The target was a phage tail assembly protein from Nitrosomonadales, or possibly one domain of it: MAFKLAVSETYPHAVIVQLPGEKTPRKLELDFYRLSQAQLTDLSARSRAGEIDDKQFGREVVAGWSGKAVTDEAGDAIEFSASALEQLLEVYPVPASIVTAFYESIGGAKQKN

The starting design was a 79-residue minibinder: SSEEDEDIRILQALQKLLRYLHMNLFDVRQEMEEEDGSEEEREENERAAAILRYLIRQLKRLMRLYNEYIADRREEEEA

Structure prediction before any mutation:
Amino acid sequence: MAFKLAVSETYPHAVIVQLPGEKTPRKLELDFYRLSQAQLTDLSARSRAGEIDDKQFGREVVAGWSGKAVTDEAGDAIEFSASALEQLLEVYPVPASIVTAFYESIGGAKQKN
Amino acid sequence: SSEEDEDIRILQALQKLLRYLHMNLFDVRQEMEEEDGSEEEREENERAAAILRYLIRQLKRLMRLYNEYIADRREEEEA
């Protein structure tokens, strides 16, 4: 079977969020953008230079979420929107968790040696 | 409380280190994809990547243990 060049523009990935003082980590299912090599290099360089913080990193890599990935206090699903993402990014330590999960998602394929 | 503030500061420091390790692993992996590296450079990069993956695993364990310590301490204070 040949490698199909047309790949999806986004992909789902679980973000593990460890709230301080909770023993069980929470799971946040997000859709990430499938960034090109040029985009990844640019993102990493800007992050290393301190030009973007973790919240801005999250804005640039999170494409969406679906279902009940994010809910309100009543347990009702919150639809993805720029405003909903901003509310999510205000929750410590969600931005840092997203950064970690994103790097794992692009390097998560295990090298076969 | 001041203990809770200190807990957060420590967790933030560990998360910054974790971010740094991930960024360095990304850099090493990019360098490994370059075609004209010597065998010596390739071997050095492979070793660096292995060390970084190991450090990332250990740091994640440490952060989990620290969160358990926080949770246990707060339960004792409430008892």
């Amino acid at each position: 079977m040949a490698f199909k060049l047309a790949v999806s523009e986004t992909y789902p990935h679980a973000v593990i969020v460890q709230l301080p003082g909770e023993k069980t980590p929470r799971k946040l299912e997000l859709d990430f953008y499938r960034l090109s090599q040029a985009q990844l290099t640019d993102l990493s360089a800007r992050s290393r230079a301190g030009e973007i913080d973790d919240k801005q990193f999250g804005r640039e890599v999170v494409a969406g979420w679906s279902g009940k990935a994010v809910t309100d206090e009543a347990g009702d699903a919150i639809e993805f929107s720029a405003s909903a993402l901003e509310q999510l990014l205000e929750v410590y330590p969600v931005p840092a968790s997203i950064v970690t999960a994103f790097y794992e998602s692009i390097g998560g394929a295990k090298q076969k040696n | 409380s001041s203990e809770e503030d200190e807990d957060i500061r420590i967790l933030q420091a560990l998360q910054k280190l974790l971010r740094y390790l991930h960024m360095n692993l990304f850099d090493v992996r990019q360098e490994m994809e370059e075609e004209d590296g010597s065998e010596e450079e390739r071997e050095e990069n492979e070793r660096a990547a292995a060390i970084l993956r190991y450090l990332i695993r250990q740091l994640k364990r440490l952060m989990r243990l620290y969160n358990e310590y926080i949770a246990d301490r707060r339960e004792e204070e409430e008892a």

The binder's first helix lay across a helical face of the target, running from Tyr92 past Ala96, Thr100 and Tyr103 to Leu40 and Ser44, with the target's charged Arg48, Asp54 and Glu104 alongside. Its second helix reached the target loop around Gly21 and Lys23. All structures and outcomes described here were computed, and none was checked by experiment. Each variant carried substitutions in the binder and was compared with the parent, the best design up to that point.

E68Q neutralized a second-helix glutamate that only grazed target Lys23. The variant scored level with the parent, which was retained. Glutamine was just as distant from the lysine, suggesting that the charge had contributed little.

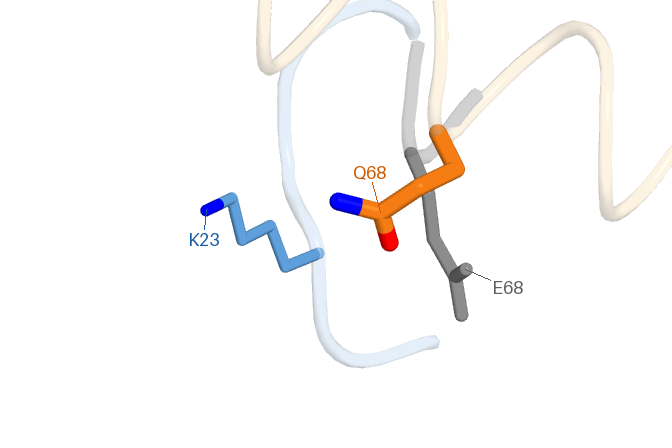
E68Q beside target Lys23, with the old side chain in gray, the new one in orange and the target in blue. Dashes in these pictures mark polar contacts in a single prediction; the text follows the consensus of the predictions, so the two can differ.

M32L replaced a first-helix methionine that had no stable contact with the target. The predicted effect was neutral, and the substitution was not kept. Leucine also stayed clear, and binder Arg29 lost its packing against target Gly107 at no evident cost.

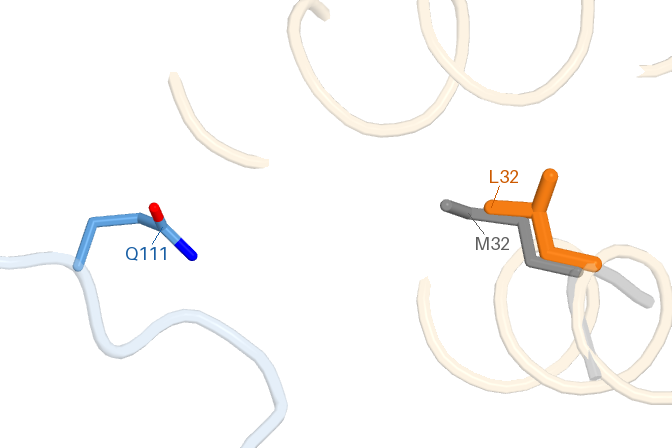
M32L, shown with target Gln111.

R19D and H22F altered the middle of the first helix. Arg19 had formed a salt bridge with target Asp54, hydrogen-bonded to Ser47 and rested on Val99, while His22 lay against target Thr100, Tyr103 and Glu104. The pair was expected to reduce affinity and was discarded. Phe22 preserved the histidine's contacts, but Asp19 lost the arginine's and put a negative charge near target Asp54. Repulsion in place of attraction was the likelier cause, although the substitutions were not separated.

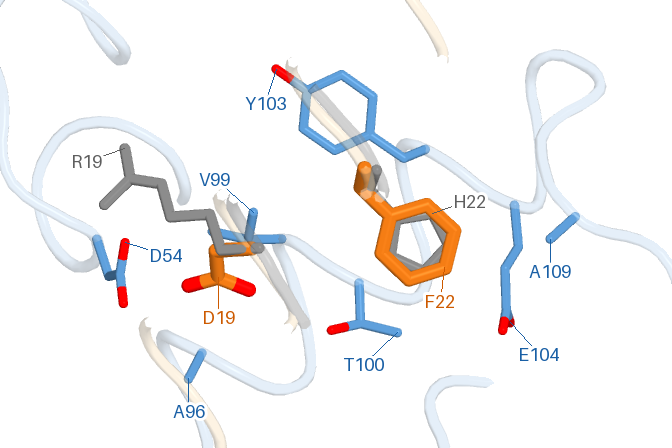
R19D and H22F among target residues including Asp54, Val99, Thr100 and Tyr103.

R64M exchanged a second-helix arginine that did not engage the target consistently. It scored about the same as the parent and was set aside. Methionine found no partner either.

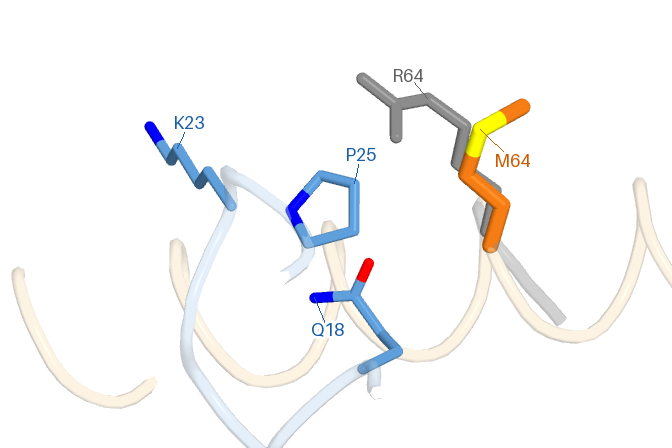
R64M near target Gln18, Lys23 and Pro25.

Q15I and R29F put hydrophobic side chains at two polar positions in the first helix. Gln15 had hydrogen-bonded to target Tyr92 and touched Ala96, and Arg29 had bonded to the backbone of target Gly107. The variant scored far below the parent and was rejected. No reliable binding geometry emerged, so the contacts could not explain the decline or assign it to either substitution.

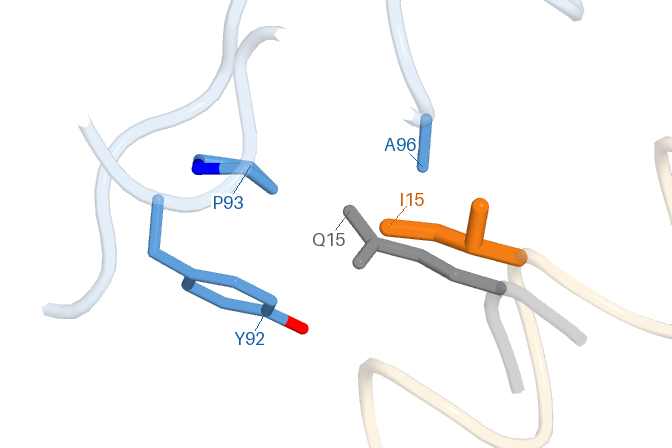
Q15I with target Tyr92, Pro93 and Ala96.

Q12K and A71G changed one residue in each helix. Gln12 had leaned on target Tyr92, and Ala71 on target Gly21 and Lys23. The predicted effect was positive, and this variant became the parent. Lys12 still lay against the tyrosine, Gly71 barely reached the loop, and binder Asn67 gained a hydrogen bond to the backbone of target Glu22. Removing a methyl group may have let the loop settle differently, but Lys12 could equally have been responsible.

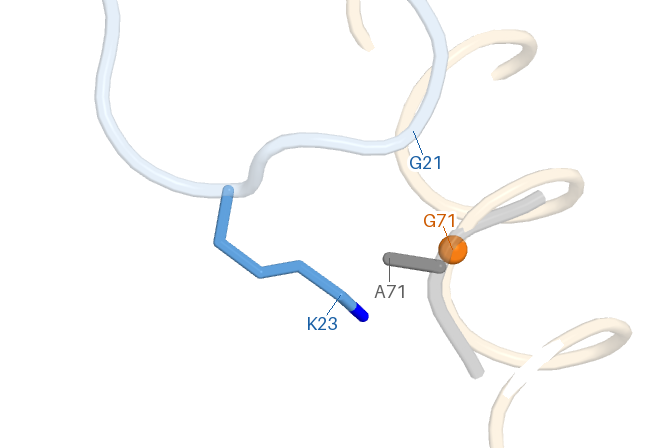
A71G opposite target Gly21 and Lys23.

Q15S, H22D and R29M were introduced together along the first helix. In this parent, Gln15 contacted target Tyr92 and Ala96, His22 covered target Thr100 and Tyr103, and Arg29 touched target Gly107. The combination scored below the parent and was dropped. Ser15 and Met29 only brushed the target, and Asp22 retained Tyr103 alone. Thinner packing probably outweighed a new hydrogen bond from binder Lys60 to the backbone of target Ala109.

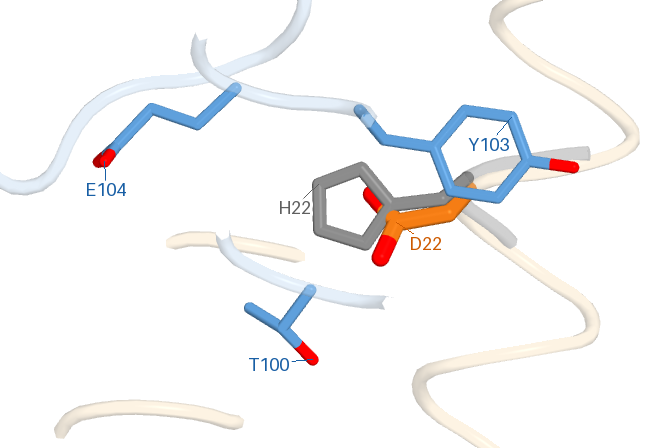
H22D with target Thr100, Tyr103 and Glu104.

N24E placed a charge where the first-helix asparagine had hydrogen-bonded to target Arg48. Predicted affinity was essentially unchanged, so asparagine stayed. Glutamate formed a salt bridge with the arginine, perhaps adding little because binder Asp27 already paired with it.

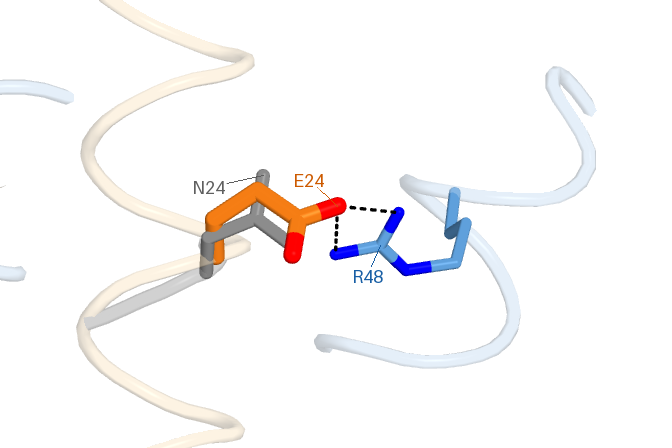
N24E facing target Arg48.

Y20F and E68W replaced Tyr20, which skimmed target Arg48, and Glu68, which had no steady partner in this parent. The variant scored on a par with the parent and was not adopted. Phe20 stayed off the target, while Trp68 packed against target Lys23 without an apparent net benefit.

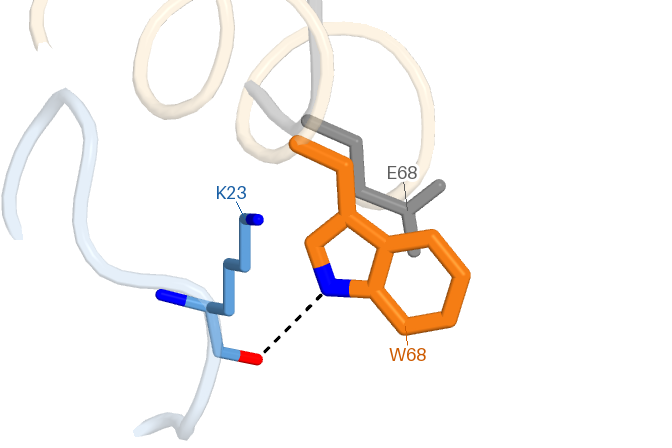
E68W next to target Lys23.

Q15H on its own replaced the glutamine that bonded to target Tyr92 and packed against that residue and Ala96. It was expected to enhance affinity and was carried forward. Histidine gave up the side-chain hydrogen bond but rested on target Pro93 and Ala96, and the backbone of binder Lys12 now bonded to Tyr92. The flat ring plausibly fitted this small nonpolar patch better than a flexible amide.

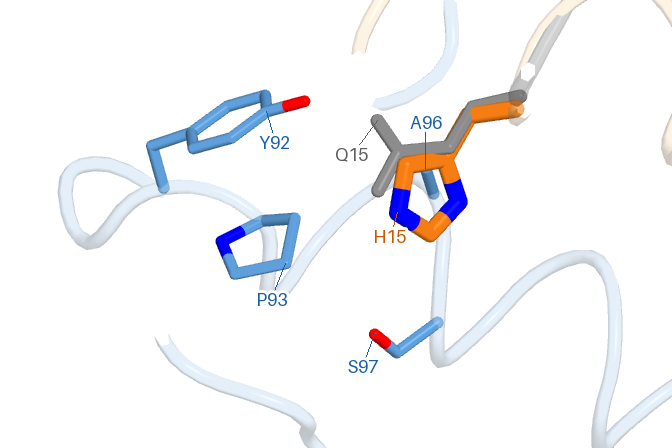
Q15H with target Tyr92, Pro93, Ala96 and Ser97.

D27E, R64F and E68Q came as a set. Asp27 had formed a salt bridge with target Arg48, whereas Arg64 and Glu68 barely reached target Gln111 and Lys23, respectively. The variant scored above the parent and replaced it. Glu27 kept the salt bridge, Phe64 packed on target Pro25, and Gln68 lay along target Lys23 and bonded to its backbone. Aromatic rings pack well against proline, and a firmer hold on this loop was a plausible explanation. Since E68Q alone had been neutral earlier, any benefit from it probably depended on the surrounding changes.

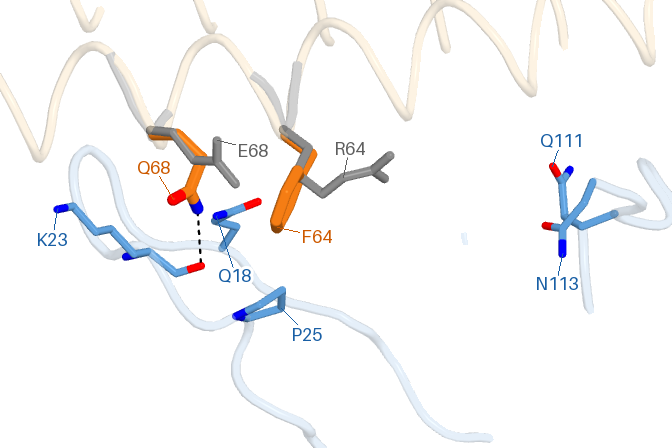
R64F and E68Q with target residues including Gln18, Lys23 and Pro25.

M23I and E33G affected the first helix, where Met23 sat against target Ser47, Arg48 and Tyr103, and Glu33 made no lasting contact. The predicted effect was negligible, and the parent stood. Isoleucine reached the same three residues, suggesting that either hydrophobic shape could serve, and glycine made no contact.

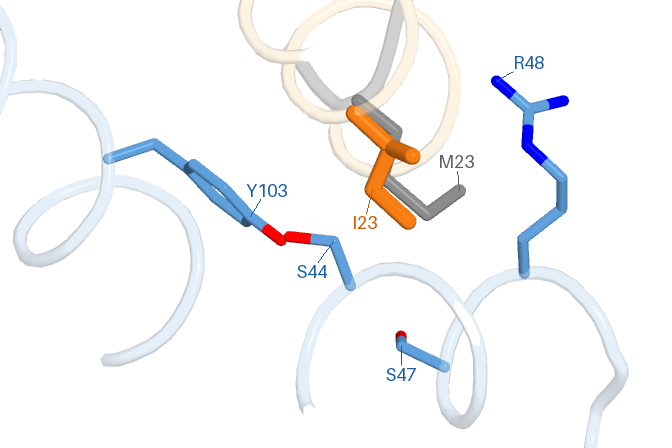
M23I with target Ser44, Ser47, Arg48 and Tyr103.

R57S shortened a second-helix arginine with no regular target partner. It scored close to the parent and was not retained. Serine merely grazed target Asn113, consistent with a peripheral position.

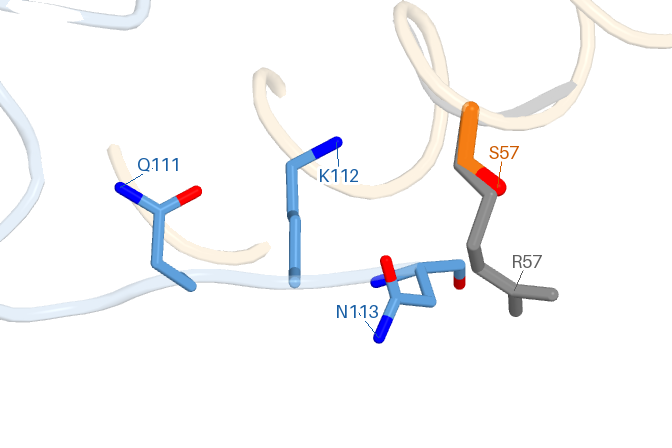
R57S near target Gln111, Lys112 and Asn113.

E27Q, F64I and E75Q replaced two glutamates, which paired with target Arg48 and Lys23, and the ring resting on target Pro25. The predicted effect was negative, and the variant was rejected. Both salt bridges disappeared, Ile64 did not hold the proline, and binder Gln68 lost its grip on target Lys23. These losses probably accounted for the decline, though their shares were unknown.

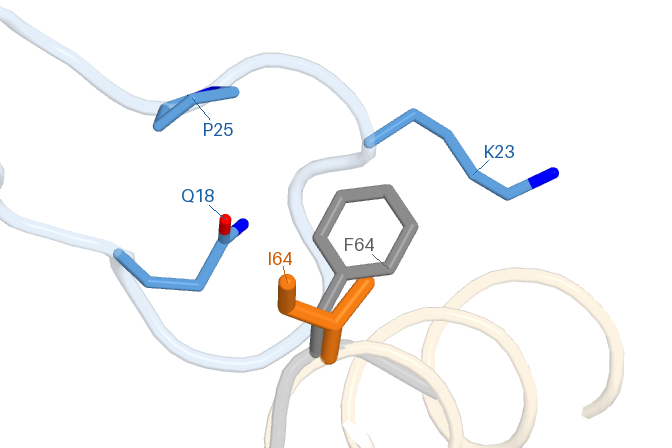
F64I with target Gln18, Lys23 and Pro25.

L11K and R29Y lay toward opposite ends of the first helix. Leu11 had packed against target Pro20 and Tyr92, and Arg29 had bonded to the backbone of target Gly107. Together they were expected to reduce affinity, and neither was kept. Both new side chains made only glancing contact, and binder Ile8, Lys12 and His15 each lost an interaction, although Arg19 gained a bond to the backbone of target Ile52. A charge in the hydrophobic patch may have loosened that end of the helix, but the tyrosine could also have contributed.

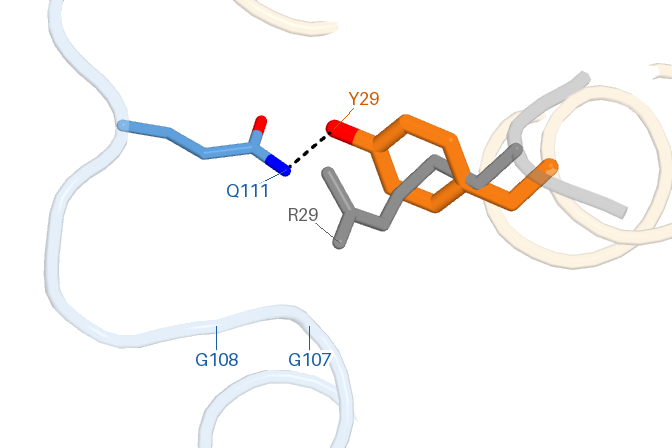
R29Y with target Gly107, Gly108 and Gln111.

K16A, H22L and R29N changed a lysine without steady contacts, the histidine on target Thr100, Tyr103 and Glu104, and the arginine bonded to target Gly107. The variant scored much like the parent, which remained in place. Ala16 touched nothing, Leu22 held Thr100 and Tyr103, and Asn29 lost the backbone bond. That bond therefore seemed dispensable, at least in this combination.

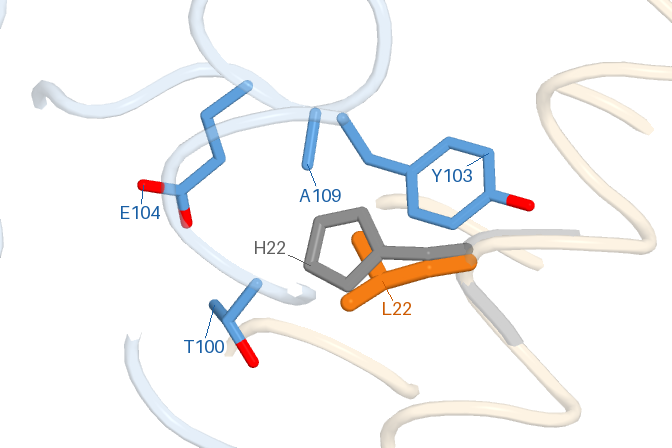
H22L with target Thr100, Tyr103, Glu104 and Ala109.

Q30E charged a first-helix glutamine that hydrogen-bonded to target Thr41. No appreciable change in affinity was predicted, and it was not adopted. Glutamate bonded to both target Gln37 and Thr41, but the cost of shedding water from a carboxylate may have offset the gain.

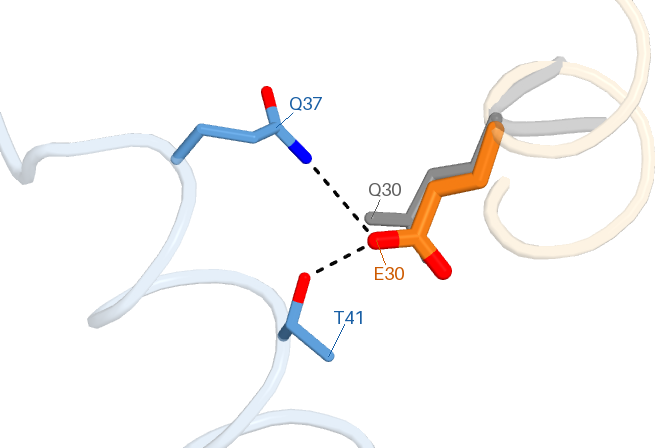
Q30E with target Gln37 and Thr41.

M23I, Q30E and E33G were then combined, replacing the methionine on target Ser47, Arg48 and Tyr103, the glutamine bonded to target Thr41, and an unengaged glutamate. The predicted effect was again neutral, leaving the parent unchanged. The new side chains behaved as before, with no sign of cooperation.

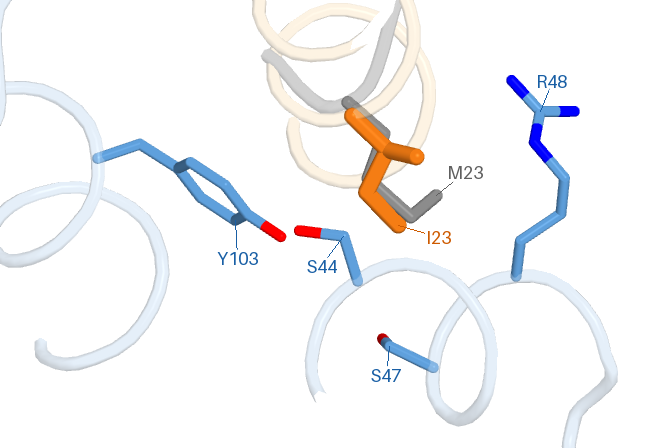
M23I in the combined variant, with target Ser44, Ser47, Arg48 and Tyr103.

The best design carried Q12K, Q15H, D27E, R64F, E68Q and A71G, and it scored far above the starting design, with a confidently predicted interface: SSEEDEDIRILKALHKLLRYLHMNLFEVRQEMEEEDGSEEEREENERAAAILRYLIRQLKRLMFLYNQYIGDRREEEEA

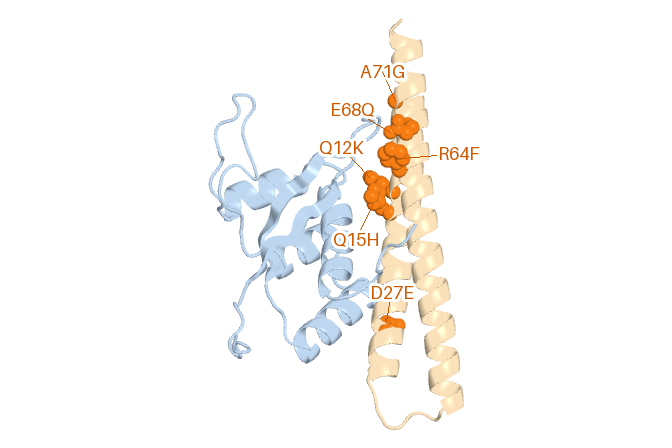
The final complex, with the target in pale blue, the binder in pale orange and side chains differing from the start as orange spheres.

Overall, the predictions favored a first helix with nonpolar contacts along its length: Ile8 and Leu11 on target Pro20 and Tyr92, His15 on target Pro93 and Ala96, and substantial side chains at binder positions 22, 23 and 26 around target Tyr103. Leucine was tolerated at 22 and isoleucine at 23, while Ile8 and Phe26 were never varied. The favored charges complemented the target's, with Arg19 facing Asp54 and acidic residues at binder positions 27 and 75 facing Arg48 and Lys23. In the second helix, the preferred arrangement had an aromatic ring at 64 on target Pro25 and Gln68 against the loop backbone. Of the retained substitutions, only Q15H was predicted to help on its own.

The changes to avoid, all inferred from variants with several substitutions, were an acid at binder position 19 or 22, a charge at 11, serine or isoleucine at 15, a bulky hydrophobic residue at 29, and loss of the ring at 64 together with the flanking salt bridges. Extra polar contacts at positions 24 and 30 brought no predicted gain.